# Tuning a nanobody against a Nif11 domain protein

The starting design is a 117-residue nanobody (VHH), modelled against a Nif11 domain-containing protein from Spirochaetota. All structures and binding outcomes here come from computation, not measurement.

Target, possibly one domain of the protein: MNNAKDFITKIQTDSSFRISLYEYDKKNDLFDFLKESGYSFTEIELENTLNQMLTRCQYQEIGEQLETIKIWWNMLLM

Starting nanobody: QVQLAESGGGLVQPGGSLRLSCSASGGNFILMTVGWYRQAPGKQRELVASIGKGLDSTTNYADSVKGRFTISRDNVEKRVYLEMNNLKPEDTAVYYCNAELRGVDYWGQGTQVTVSS

Predicted structure:
């Protein structure tokens, strides 16, 4: 099973995967898709992983990417 | 109920520069395709520049502004900018901020840009 870091890394590296996520506006629907796609993590695990990656990030453009992912996730509906 | 508010318009001499700003509220800004349109008196509203949603920074410009105008977005502050350089009298228009979210277009009230000697 892929964890939260695997998910974030996939968003960063695979544009087709990233674009497929734009169709979702509810967290529950997105979690169902992610489970079907082999991911297993909680919202808390995702948030913690994003924050850890932001803390350790050495490049401004990667930090901006990670902030954008965090903002996107927090704006999704339940 | 996406709301858009423009600022930064004004009077400028030919060859000058202006920066338009648009703040967005309501809705998920990351999922918005955002941009700028303009309308001069007696003319139809035309696309000036747009910038794609998500992590994609794909930009699109009208031929008449390529190389002079730059669109950008700030996802943290939920703002869209239009940097306008080497302004010409034909750039005189009301400039409108636009956001498209899930097939619905939202518009600001517009800001006047006047390029005159």

Residues are numbered sequentially along each chain, not by an antibody scheme.

The nanobody sits mostly on helices. In CDR1, N28, I30 and L31 gather around the target's W72. In CDR2, K53 and L55 meet target Y22, and D56 forms a salt bridge with target R18. Framework K78 rests on target M75, while R102 in CDR3 reaches a target loop at Y24 and D25. Each step mutates the nanobody, starting from the best design so far.

## 1. What does G54->L do in CDR2?

G54 only grazes the target's Y22 and T68. The calculation disfavors leucine here. It merely brushes target T68 and I71, while N28 and R102 lose their hydrogen bonds to the target backbone. The added bulk seems to disturb the fit without finding a surface to rest on.

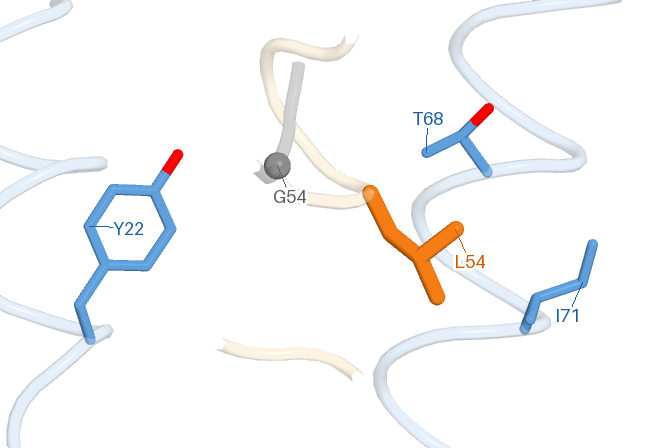
G54->L near target Y22, T68 and I71, with the old side chain gray, the new one orange and target residues blue. Throughout, dashed lines are the polar contacts of just the one model drawn; the text goes by what most predictions agree on, which may be fewer bonds.

## 2. How does R102->K compare?

R102 forms a salt bridge with target D25 and a hydrogen bond to the backbone of target Y24. Lysine scores about level with it, and arginine stays. The salt bridge survives without the hydrogen bond, suggesting that the latter adds little.

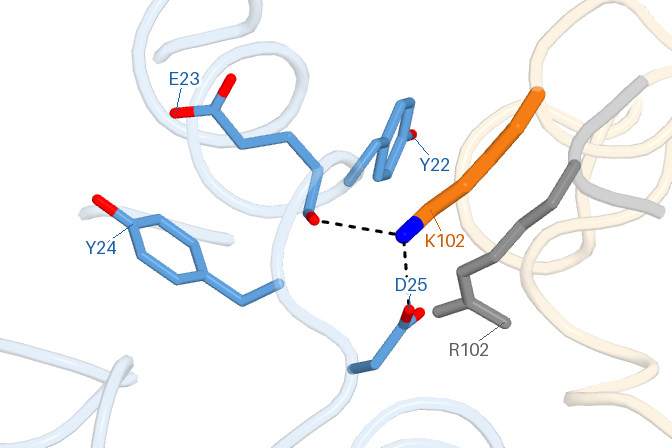
R102->K beside target Y22, E23, Y24 and D25.

## 3. What happens with L55->Y?

L55 lies against the target's R18, Q65, T68 and I69, and its backbone hydrogen-bonds to target Y22. Tyrosine scores far below the best design so far. No reliable binding pose emerges, perhaps because the rigid ring cannot fit where leucine does.

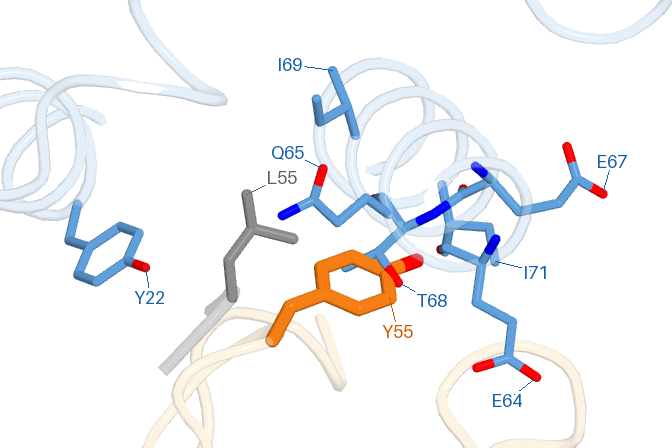
L55->Y laid onto the earlier design's pose, near target Y22, Q65, T68 and I69.

## 4. What does I30->V change in CDR1?

I30 nestles against the target's T68, I71 and W72. Valine is predicted to strengthen binding and is carried forward. It touches the same residues, so the contacts alone do not explain the gain. Losing a carbon while keeping the branch next to the backbone may ease a tight fit.

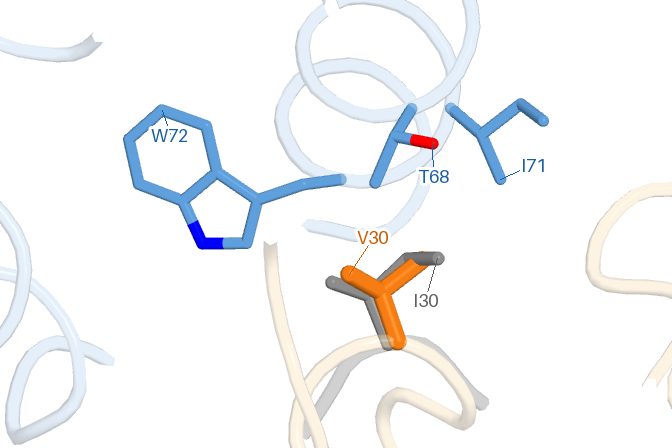
I30->V against target T68, I71 and W72.

## 5. How does V30->S fare?

V30 now covers target T68, I71 and W72. Serine is strongly disfavored by the calculation. The complex has no dependable pose, probably because a small polar side chain cannot cover this largely hydrophobic patch.

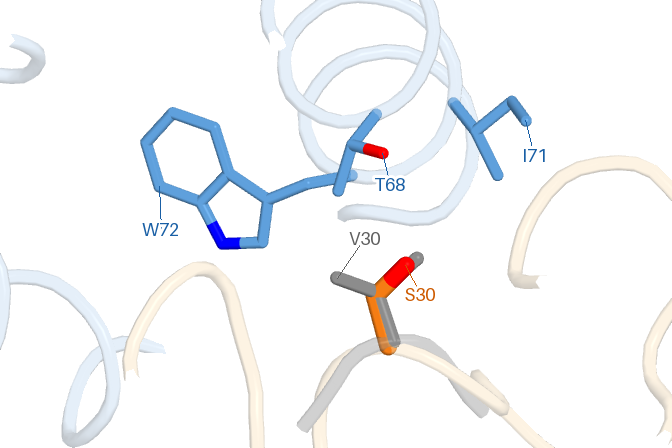
V30->S with target T68, I71 and W72.

## 6. What about L31->M?

L31 touches two target aromatics, Y22 and W72. The methionine variant scores far below the best design so far. It still meets both rings, leaving the drop unexplained by contacts, though a flexible, unbranched chain may cost more to hold in place.

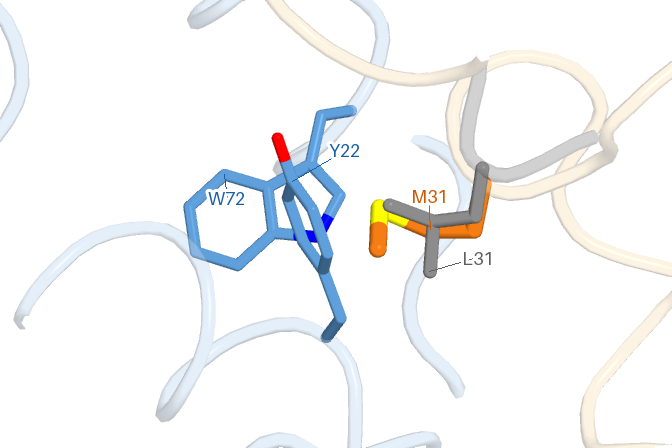
L31->M beside target Y22 and W72.

## 7. What follows from L55->E?

L55 rests on target R18, Q65, T68 and I69. Glutamate is predicted to weaken binding sharply, and no convincing pose is found. Although the target's positive R18 is nearby, burying a charge against I69 and its neighbors likely costs more than any pairing repays.

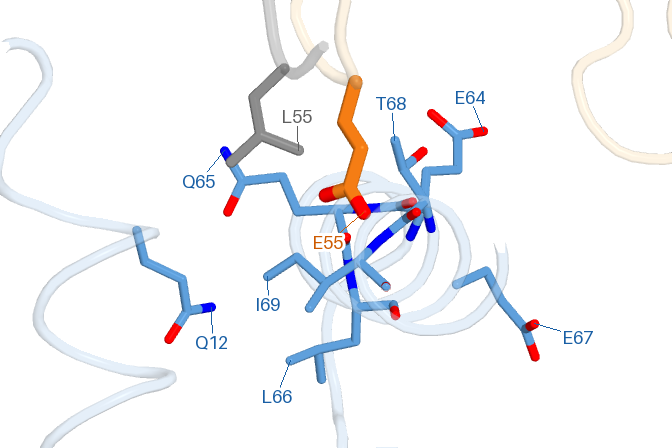
L55->E laid onto the earlier design's pose, near target Q65, T68 and I69.

## 8. Does N28->S make a difference?

N28 hydrogen-bonds to the backbone of target W72 and leans on target M75. The calculation strongly disfavors serine and cannot place the nanobody with confidence. Serine can also donate a hydrogen bond, but may be too short to make both contacts.

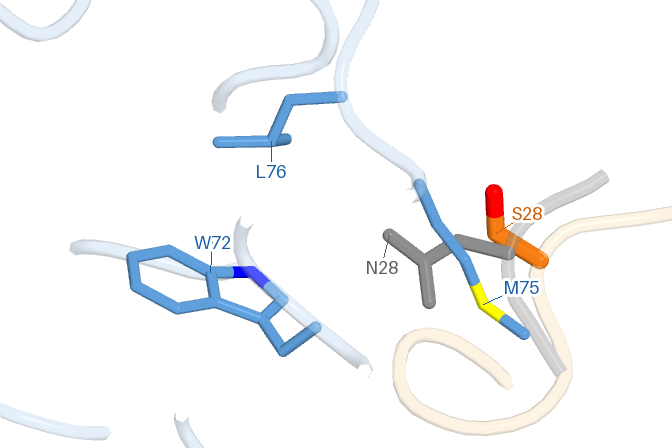
N28->S near target W72, M75 and L76.

## 9. Where does L55->S lead?

The leucine spans target R18, Q65, T68 and I69. Serine scores far below it, with no trustworthy pose. A side chain this small should not crowd the site, so lost hydrophobic packing is the likelier cause.

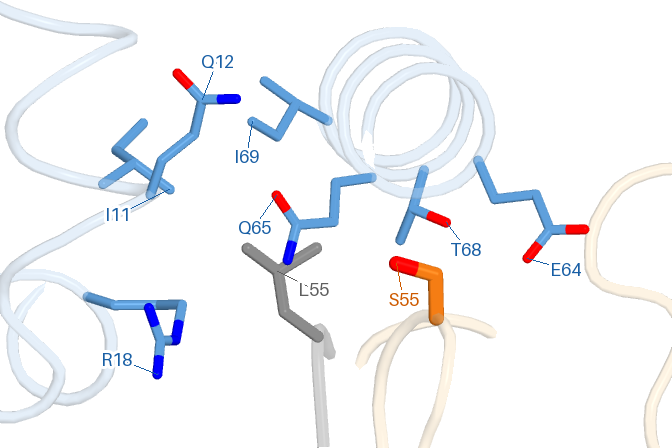
L55->S laid onto the earlier design's pose, near target R18, Q65, T68 and I69.

## 10. How does L55->M perform?

This mutation replaces the same leucine on target R18, Q65, T68 and I69. Methionine is predicted to weaken binding, though less than the earlier substitutions here. It keeps those partners and adds target I11 and Q12. Its hydrophobicity probably preserves the pose, but touching more residues need not mean fitting more snugly.

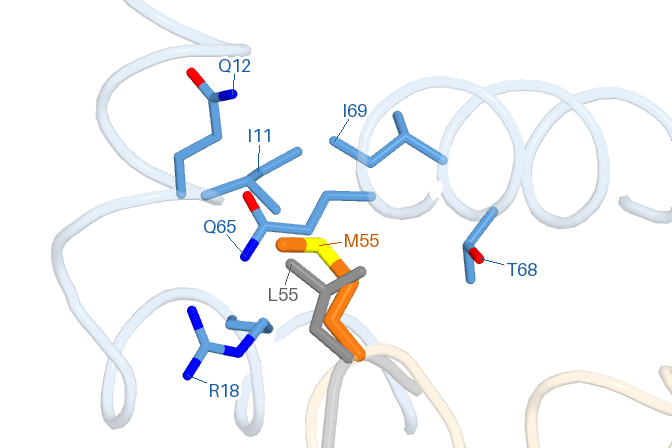
L55->M among target I11, Q12, R18, Q65, T68 and I69.

## 11. What is the effect of V30->L?

V30 sits on target T68, I71 and W72. Leucine scores far below the best design so far and yields no reliable pose. Since isoleucine has the same size and does hold a pose, shape is the likely issue: leucine branches one carbon farther from the backbone.

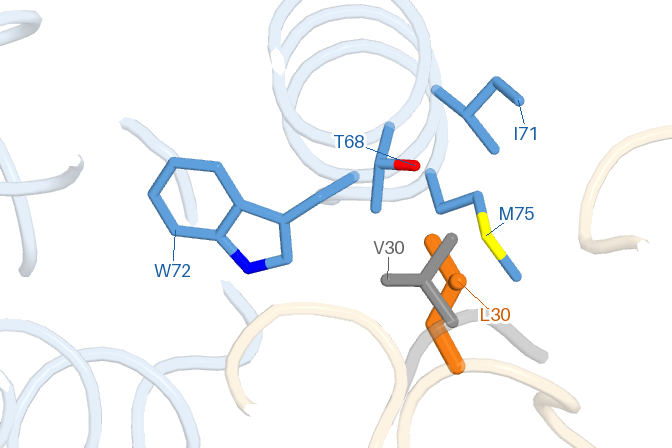
V30->L with target T68, I71, W72 and M75.

## 12. What comes of G54->F?

G54 has no side chain and makes only glancing contact with target Y22 and T68. Phenylalanine is favored by the calculation, giving a new best design so far. Its ring lies among target I11, R18, Y22, T68, I69 and W72, and V30 gains contact with target M75. The broad, flat ring appears to fill an aromatic-lined pocket that leucine misses in step 1.

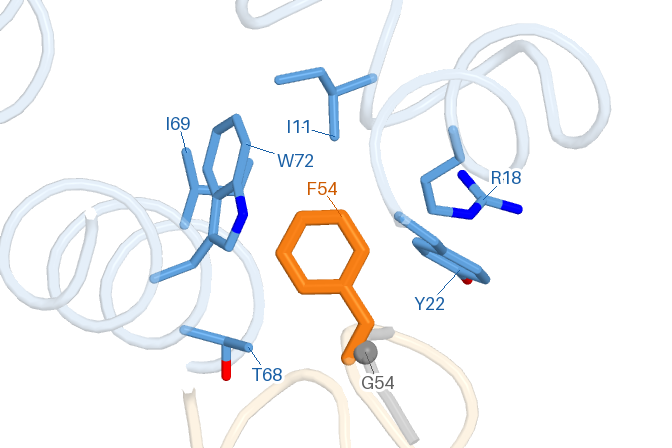
G54->F among target I11, R18, Y22, T68, I69 and W72.

## 13. How does V30->L behave alongside F54?

With F54 present, V30 contacts target I71, W72 and M75. Leucine is again predicted to weaken binding greatly. It keeps those partners, but F54 loses target R18, L55 loses target I11, and framework N75 loses target I71. Its shape seems to nudge the rest of the interface out of place.

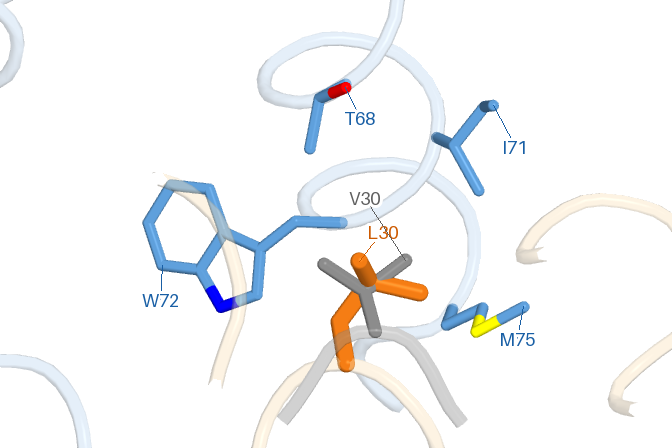
V30->L in the F54 design, beside target T68, I71, W72 and M75.

## 14. What does F54->V do?

F54 touches target I11, R18, Y22, T68, I69 and W72. The calculation strongly disfavors valine, which reaches only W72. Nearby contacts rearrange, with some gains, but V30 loses target I71 and L31 loses target W72. Valine is probably too short to fill the pocket.

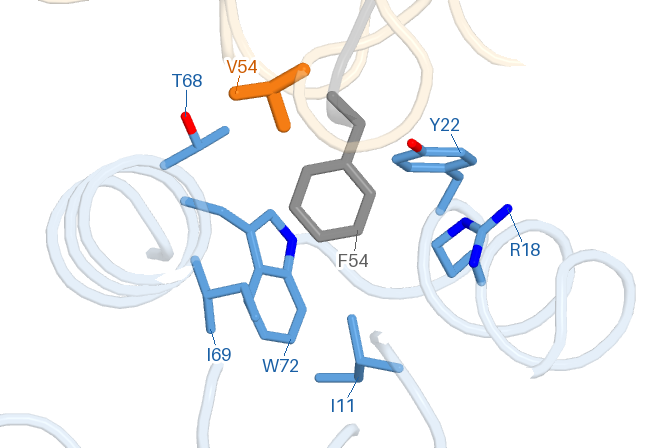
F54->V with target I11, R18, Y22, T68, I69 and W72.

## 15. What happens with L55->D?

L55 now lies against target I11, R18, Q65, T68 and I69. Aspartate scores far below the best design so far, and no credible pose remains. It branches like leucine, so the likely problem is its charge in a spot suited to hydrocarbon.

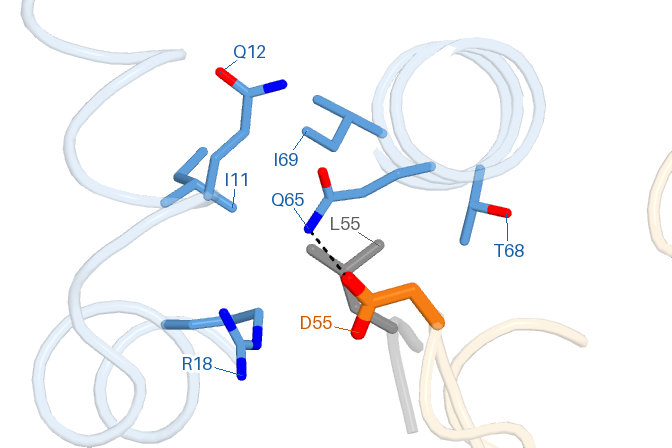
L55->D near target I11, Q12, R18, Q65, T68 and I69.

## 16. How does F54->L compare?

The F54 ring spans the pocket from target I11 to W72. With leucine, predicted binding is much weaker. Only target Y22 and W72 stay in touch with it, and framework N75 and V76 both lose target I71. D56 gains polar contacts with target R18 and Y22, but these apparently cannot replace the ring's packing.

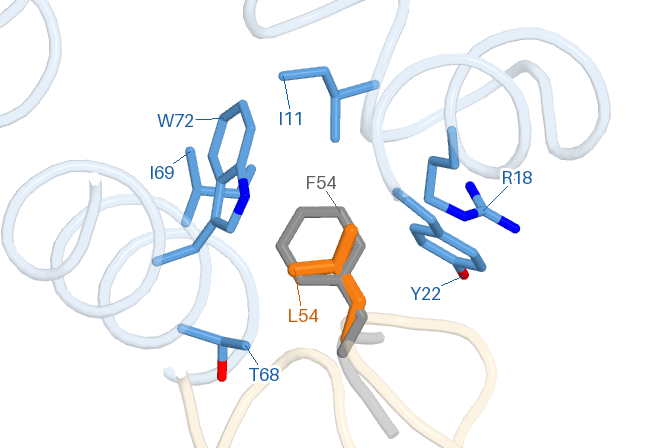
F54->L with target I11, R18, Y22, T68, I69 and W72.

## 17. What does L31->I change?

L31 contacts target Y22 and W72. Isoleucine scores above the best design so far and is kept. It touches only Y22, while D56 regains its salt bridge with target R18. Branching next to the backbone, which both leucine and methionine lack, may help settle the loops, though the contacts do not establish this.

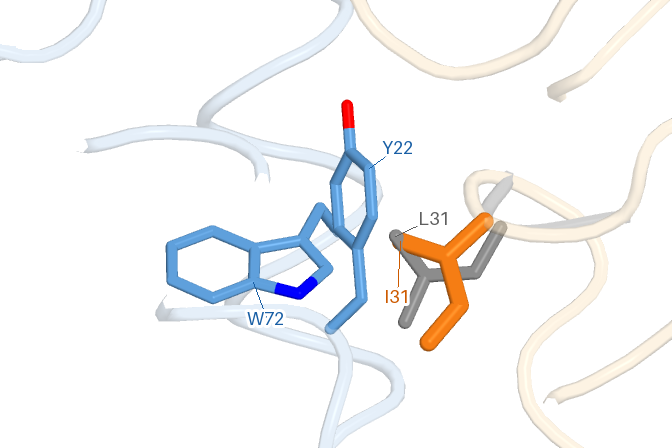
L31->I beside target Y22 and W72.

## What does this target want from a binder?

The best design overall carries I30->V, G54->F and L31->I. It scores far above the start, and its interface is predicted with confidence.

Final nanobody: QVQLAESGGGLVQPGGSLRLSCSASGGNFVIMTVGWYRQAPGKQRELVASIGKFLDSTTNYADSVKGRFTISRDNVEKRVYLEMNNLKPEDTAVYYCNAELRGVDYWGQGTQVTVSS

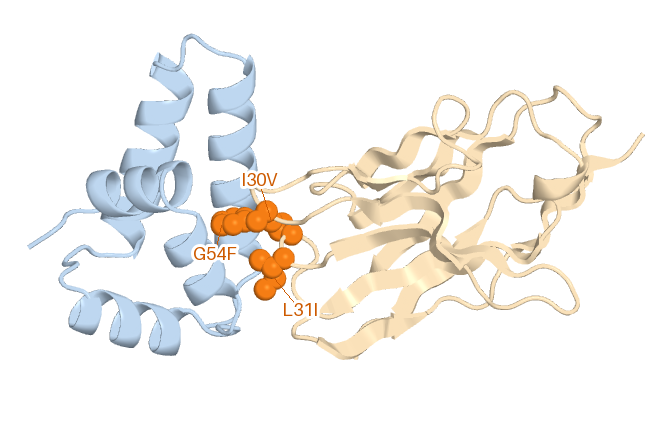
The final complex, with the target pale blue, the nanobody pale orange and side chains that differ from the start as orange spheres.

The predictions favor a closely fitted hydrophobic center. In CDR2, that means phenylalanine at 54, in the pocket lined by target I11, Y22, I69 and W72, and leucine at 55, against target R18, Q65 and T68. In CDR1, they favor side chains that branch next to the backbone: valine at 30, on target I71, W72 and M75, and isoleucine at 31, on target Y22.

Polar contacts complete the modelled interface. Asparagine at 28 reaches the backbone of target W72, D56 pairs with target R18, and either arginine or lysine at 102 pairs with target D25.

The calculations argue against serine at 28 or 30, leucine at 30, methionine at 31, and valine or leucine at 54. At 55, they disfavor acids, serine, tyrosine and, less severely, methionine. On this surface, being hydrophobic is not enough: the predicted gains depend on the side chain's shape.